Our target is flowering-promoting factor 1-like protein 1, a plant protein from the rosids.

Here is its sequence: MITRILHYYGGSQQQRMRRKILLHLPTNEVVSSYGSLEKILKGLGWERYYSDADHLLQFHKRTSIDLISLPRDFSKFNSIHMYDIVVKNPNVFHVRDM

And here is the antibody Fv we start from: VH: QVQLQESGPGLVKPSETLSLTCTVSGFSIRNMLWHWVRQAPGKGLEWLGVILVGVLTTYNTPFTSRLTISVDTSKNQFSLKLSSVTAADTAVYYCARWPTVLGNHWGQGTLVTVSS VL: EIVLTQSPDFQSVTPKEKVTITCRASQSVGNRLHWYQQKPDQSPKLLIKHASILESGIPSRFSGSGSGTDFTLTINSLEAEDAATYYCQQFYGSEATFGQGTKLEIK

Structure prediction before any mutation:
Amino acid sequence: MITRILHYYGGSQQQRMRRKILLHLPTNEVVSSYGSLEKILKGLGWERYYSDADHLLQFHKRTSIDLISLPRDFSKFNSIHMYDIVVKNPNVFHVRDM
Amino acid sequence: QVQLQESGPGLVKPSETLSLTCTVSGFSIRNMLWHWVRQAPGKGLEWLGVILVGVLTTYNTPFTSRLTISVDTSKNQFSLKLSSVTAADTAVYYCARWPTVLGNHWGQGTLVTVSS
Amino acid sequence: EIVLTQSPDFQSVTPKEKVTITCRASQSVGNRLHWYQQKPDQSPKLLIKHASILESGIPSRFSGSGSGTDFTLTINSLEAEDAATYYCQQFYGSEATFGQGTKLEIK
């Protein structure tokens, strides 16, 4: 508890992190798990791409030359991945500060 | 780190098939979209096509009748074959992976000259 | 096919001045527009991705802006090492294209 709070609120400028969230615009809900993200992406025409990289969760779309590549560990899901999802799905997602 | 290296003959006779291989190291070929791009001497960059292993292969429209992109996953390689070449196909050929969350990389390029 | 038209084709520039290169797409590409630098006998080098995101290791004098059909690469305070050819590139939908290139030379 205390370590988490200090890391979030009391860190130095080097330890101070702005956290980003991925918002699903149609429902106005935060994407808080890969389970919910996969459901949304599947509804948008994305399919799982099963590579031989155990550390990746990937999606492809047969109607375009696009590949979404995510860290399998959701705790490593960060703003770089969020912005990539926004670009590849216009008008569906938004990245904002917590 | 990820490295891409083109290899193949630097000289090809007209009407024959240009054949190049890109060897990928530091990353699995199955994890990305892999591209071929070329650049004729003194000219701009021209996209040739892309492959996602097991899913899709897409070619730039002018090349659809002559171009084949294929993979050898056991060697972590992808390849280009361009049939019925002419002098207009003389170029530096690059293999590449383009901007993704996993990085951006180009090979060094290899000059292929089409000449008798 | 989405055609990318760069302007200018060529520019001779004085060091330390601001340089602006434009790229116009024949139809909207959203933010899916990238900028590359290519020096003689070298592979293209990514500068800007997704219209405005500076690639890691690229000097902050480079910046990108625009969305949809009109995009700009800006070099603030040009350095001698920035003499190169610059390409915009789109990767929207099922095909990719490059602009025709903009060559920058130092006066």

I mark heavy-chain residues H: and light-chain residues L:, numbering sequentially along each chain. Residues without a prefix belong to the target.

The site takes in loop residues around Y49 and D52, a loop stretch from H60 to L67, the strand residues L56, Q58 and S69, and a helical face that includes I80 and V87. The heavy chain covers much of this, while the light chain meets I65, D66 and V87. Every structure and every effect on binding I describe is computed, and none is measured. Each mutant is made from the best design so far and compared with it.

## H:R30S

We begin in CDR-H1, where predicted affinity is maintained following H:R30S. The arginine rests against D52 and makes a backbone hydrogen bond to Y49. Serine gives up the D52 contact but keeps the bond, which suggests that the long, charged side chain adds little. We stay with the starting design.

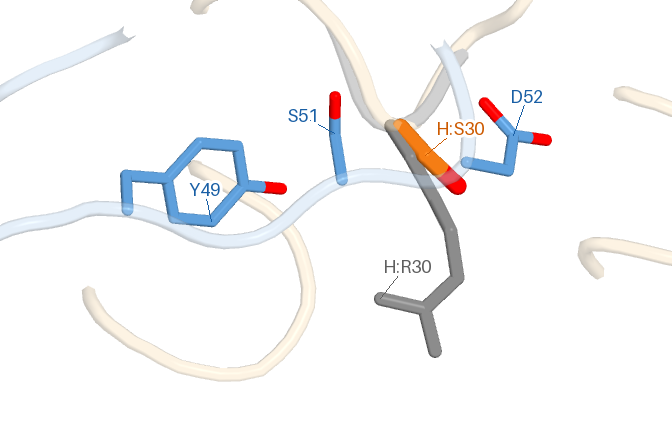
H:R30S beside Y49, S51 and D52, with the old side chain in gray, the new one in orange and target residues in blue. In every panel, a dashed line is a polar contact in that particular model; only those that persist from model to model count as bonds in the text.

## H:L102I

With H:L102I, in CDR-H3, the binder likely ranks below the best design so far. Leucine lies against the strand residues L56 and S69, whereas the isoleucine mutant cannot be placed reliably. The two side chains are equally large and both hydrophobic, so I suspect that shape matters here.

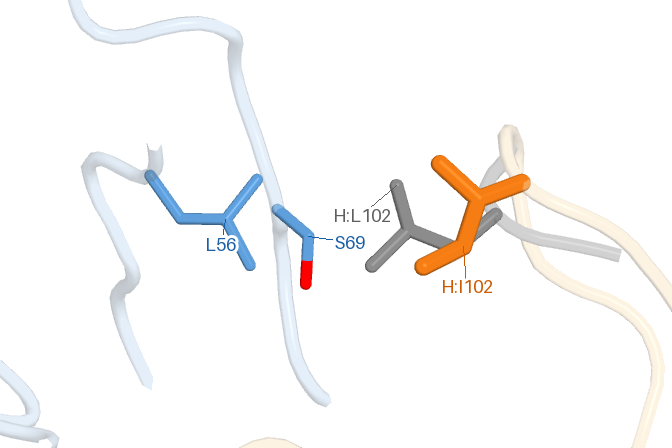
H:L102I, shown with the target's L56 and S69.

## H:L52F

Should we adopt H:L52F, the target is expected to be held far more weakly. This CDR-H2 leucine nestles among Y49, H60 and L67. With phenylalanine we have no trustworthy structure to inspect, but a rigid ring may simply be too large for that space.

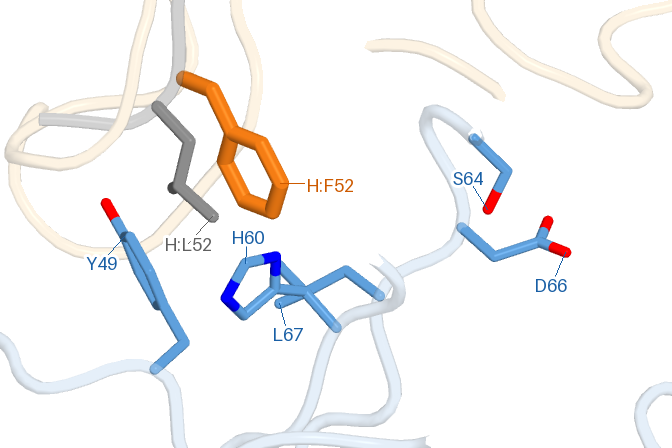
H:L52F among Y49, H60, S64, D66 and L67.

## H:L102K

Back in CDR-H3, it seems from the prediction that H:L102K is very unfavorable to binding. Where the lysine would sit is uncertain. Plausibly, bringing a charge to the spot where leucine covers L56 and S69 means shedding water with no partner to compensate.

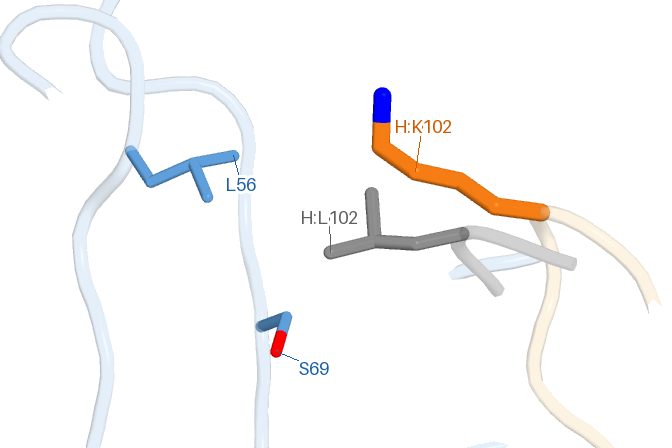
H:L102K laid onto the earlier design's pose, near L56 and S69.

## L:S94G

In comparison to the best design so far, the binder carrying L:S94G shows essentially no change in computed affinity. This CDR-L3 serine only grazes T63 and I65, and glycine still brushes I65. There is apparently little side-chain contact to lose, and we keep the serine.

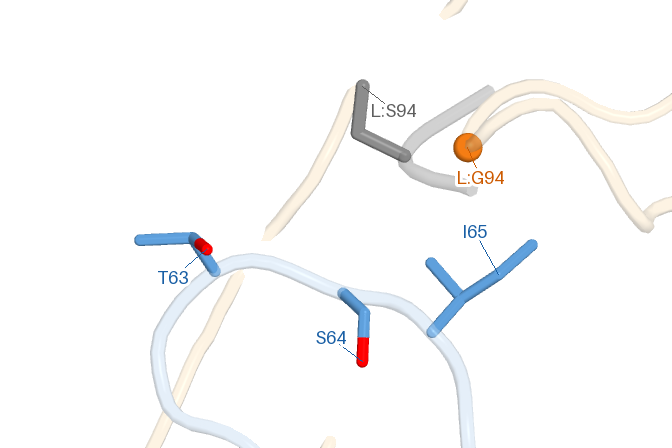
L:S94G next to T63, S64 and I65.

## H:V55D

Predicted affinity decreases sharply following H:V55D. The valine, in CDR-H2, leans on the rings of Y49 and H60. The aspartate mutant has no dependable placement, so I can only infer that a carboxylate, which prefers water, is a poor replacement for nonpolar contact with those rings.

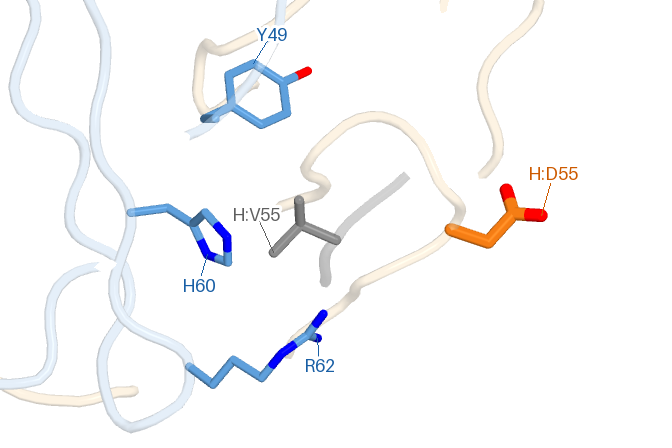
H:V55D superimposed on the earlier design's pose, with Y49, H60 and R62.

## H:L56F

With H:L56F, one position along, the binder is predicted to rank below the best design so far. The leucine only skims K61, S64 and I65, and with phenylalanine the arrangement of the complex is uncertain. Such faint contacts do not explain the loss.

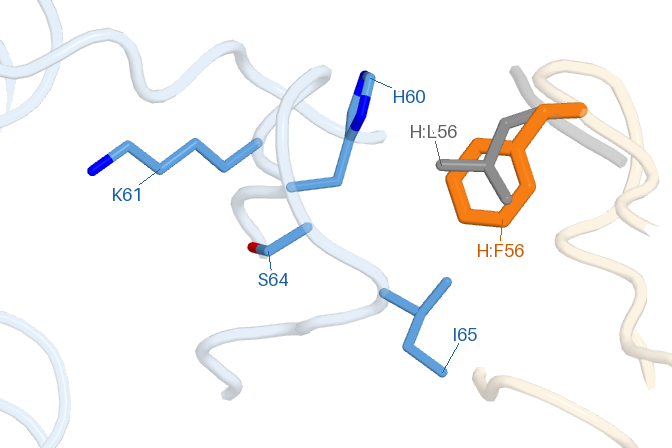
H:L56F alongside H60, K61, S64 and I65.

## H:R30K

Should H:R30K be adopted, we expect the target to be held about equally tightly. Lysine keeps the positive charge, the contact with D52 and the backbone hydrogen bond to Y49. Elsewhere, L:N31 comes to rest on V87, with no evident benefit. Arginine stays.

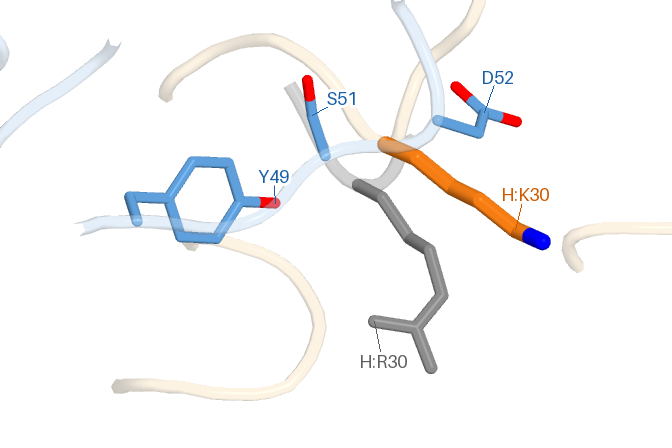
H:R30K with Y49, S51 and D52.

## L:R32K

The same exchange in CDR-L1, L:R32K, seems strongly unfavorable to modelled binding. This arginine forms a salt bridge with D66 and lies against V87, and the lysine mutant cannot be positioned with confidence. Charge alone appears insufficient: the reach and broad, flat end of arginine may be what this spot needs.

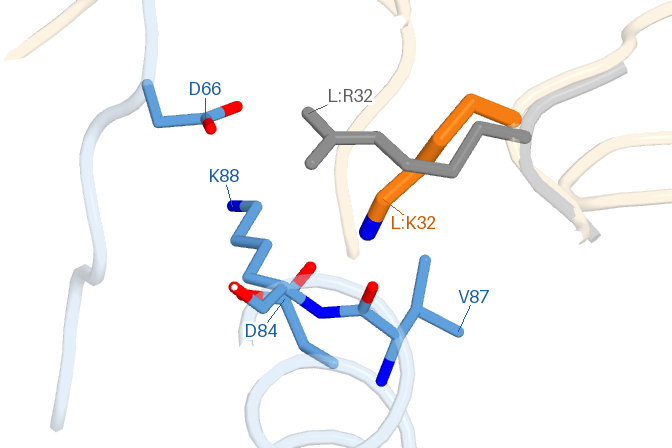
L:R32K laid onto the earlier design's pose, among D66, D84, V87 and K88.

## H:L102N

Compared with the best design so far, the binder carrying H:L102N shows a predicted loss of affinity. Leucine's contacts with L56 and S69 again give way to an uncertain complex. Since isoleucine, lysine and asparagine all fall short, I infer that this position favors both leucine's nonpolar character and its shape.

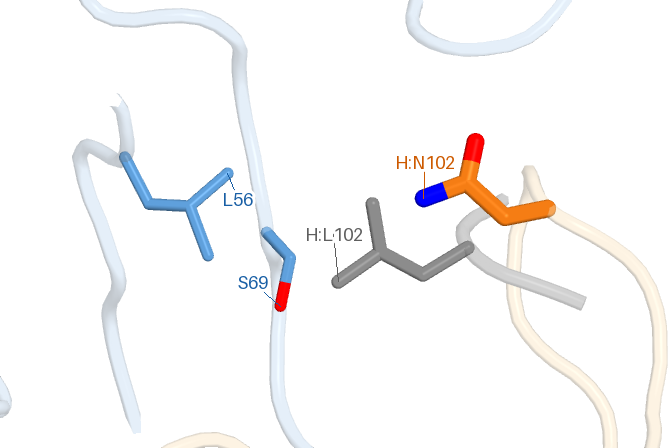
H:L102N facing the target's L56 and S69.

## H:N31H

Computed affinity is maintained following H:N31H, in CDR-H1. Asparagine hydrogen-bonds to S51, touches A53 and L56, and bonds to Q58 through its backbone. Histidine keeps the Q58 bond, lies against S51, A53 and L56, and hydrogen-bonds to D52 and the backbone of A53. Meanwhile H:S28 loses its own bond to D52, so gains and losses may cancel. We still hold the starting design.

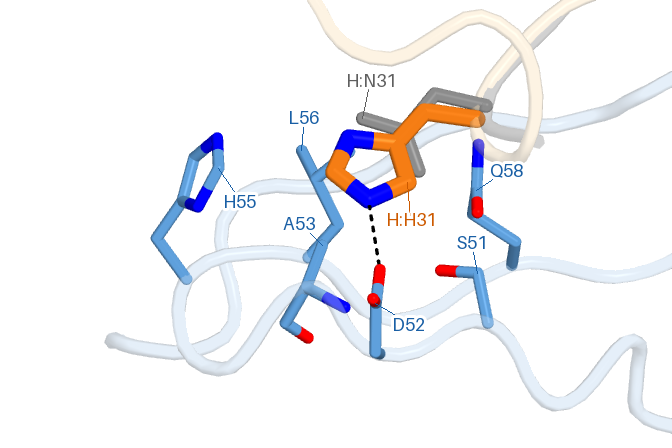
H:N31H surrounded by S51, D52, A53, H55, L56 and Q58.

## H:M32S

With H:M32S, the binder is predicted to rank far above the best design so far, and we carry this substitution forward. Methionine and serine alike make only glancing contact with L67, but the neighboring H:N31 gains a hydrogen bond to D52. My reading is that the effect is indirect, with a smaller side chain perhaps letting CDR-H1 settle better against the target.

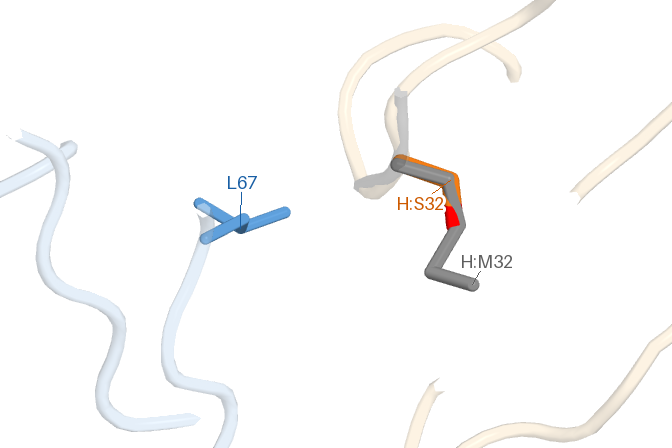
H:M32S near the target's L67.

## H:S32Y

Should we now adopt H:S32Y, the prediction is that the target will be held much more weakly. Tyrosine brushes S69 as well as L67, but H:N31 loses contact with L56, and both H:V101 and H:L102 lose their packing against S69. Bulk here seems to disturb the surrounding loops, which also fits serine's advantage over methionine.

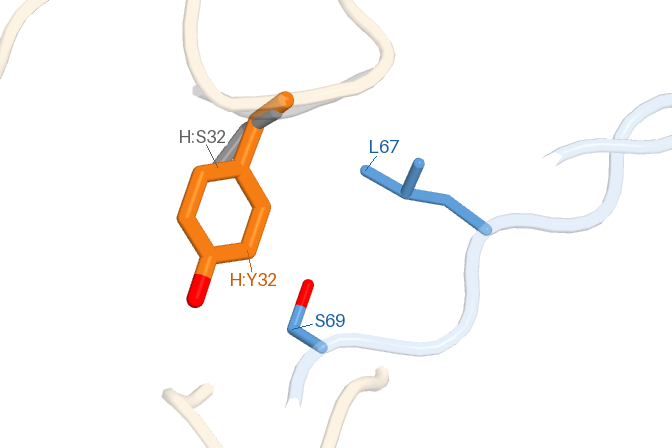
H:S32Y with L67 and S69.

## H:V101Y

It seems that H:V101Y, placed in the best design so far, is highly unfavorable to predicted binding. This CDR-H3 valine sits against S69 and the helical residues I80, H81 and D84. Tyrosine retains those contacts and adds hydrogen bonds to the backbone of S69 and L70, while H:N31 loses its bond to D52. The contacts hardly explain so large a drop, though accommodating the ring may strain the fit.

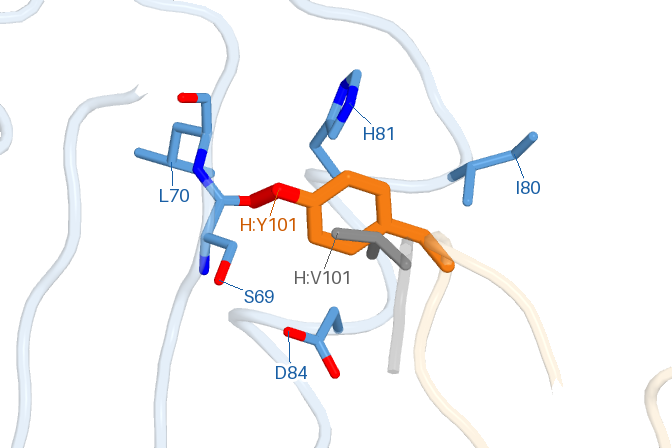
H:V101Y among S69, L70, I80, H81 and D84.

## H:N31A

In comparison to the best design so far, the binder carrying H:N31A shows a gain in predicted affinity, and we keep it. Alanine gives up the hydrogen bonds to S51 and D52 and the contact with L56, leaving the backbone bond to Q58. Over in the light chain, L:N31 gains a hydrogen bond to the backbone of V87. Polar groups must shed water to pair up, so perhaps the bonds made by asparagine, or earlier by histidine, barely repay that cost.

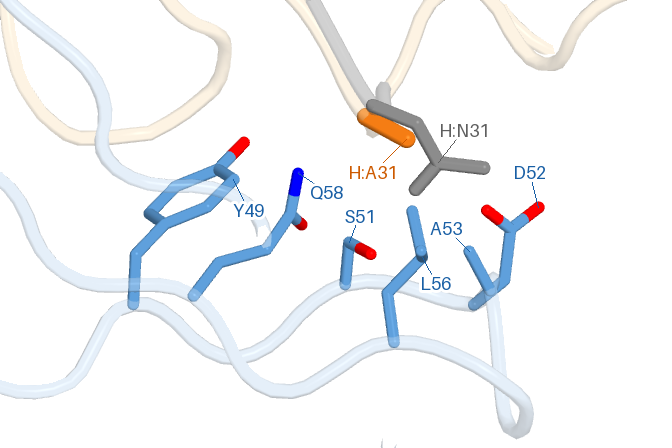
H:N31A with Y49, S51, D52, A53, L56 and Q58.

## L:S94F

Following L:S94F, modelled affinity stays about the same. In the current design, this serine shares a backbone-to-backbone hydrogen bond with T63. Phenylalanine instead lies along R62, T63 and S64, while H:L56 gains contact with I65 and H:L52 loses contact with H60. That looks like an even trade, and serine stays.

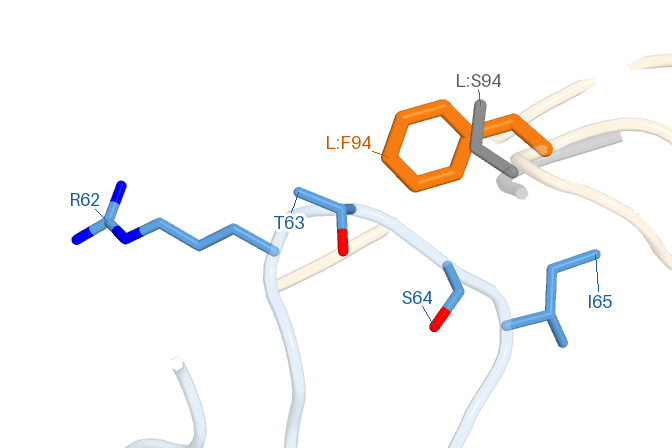
L:S94F beside R62, T63, S64 and I65.

## What this target wants

The best design overall carries H:N31A + H:M32S. It is predicted to bind far better than the start, and its interface is modelled with confidence.

Here is its sequence: VH: QVQLQESGPGLVKPSETLSLTCTVSGFSIRASLWHWVRQAPGKGLEWLGVILVGVLTTYNTPFTSRLTISVDTSKNQFSLKLSSVTAADTAVYYCARWPTVLGNHWGQGTLVTVSS VL: EIVLTQSPDFQSVTPKEKVTITCRASQSVGNRLHWYQQKPDQSPKLLIKHASILESGIPSRFSGSGSGTDFTLTINSLEAEDAATYYCQQFYGSEATFGQGTKLEIK

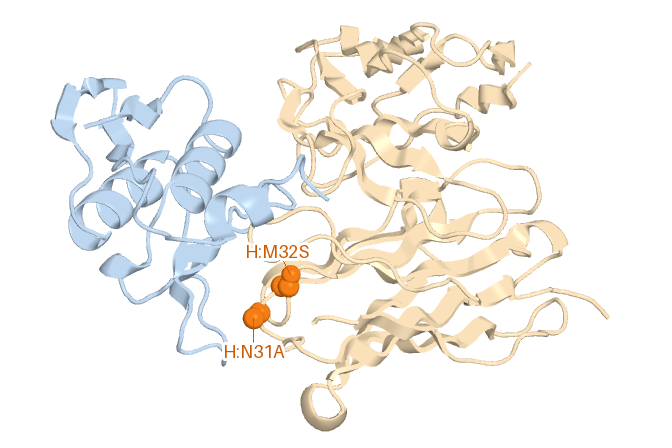
The final complex, with the target in pale blue, the binder in pale orange and side chains that differ from the start as orange spheres.

So what do the predictions favor? At the heart of the interface, they favor aliphatic side chains of a particular size and shape: H:L52 and H:V55 against Y49 and H60, H:V101 against the helix, and H:L102 against L56 and S69. They also favor arginine at L:R32, paired with D66. H:L33, H:V50 and the backbone of L:G93 meet the loop around I65, although no mutant tests them.

In CDR-H1 they favor small residues, H:A31 and H:S32, with the loop's backbone bonding to Y49 and Q58. H:R30 and L:S94, which hydrogen-bond through their backbones, tolerate the substitutions tried.

They argue against aromatic bulk at H:S32, H:L52, H:L56 and H:V101, against charge at H:V55 and H:L102, and against assuming that a similar side chain can stand in for H:L102 or L:R32. On this surface, a close fit appears to count for more than extra hydrogen bonds.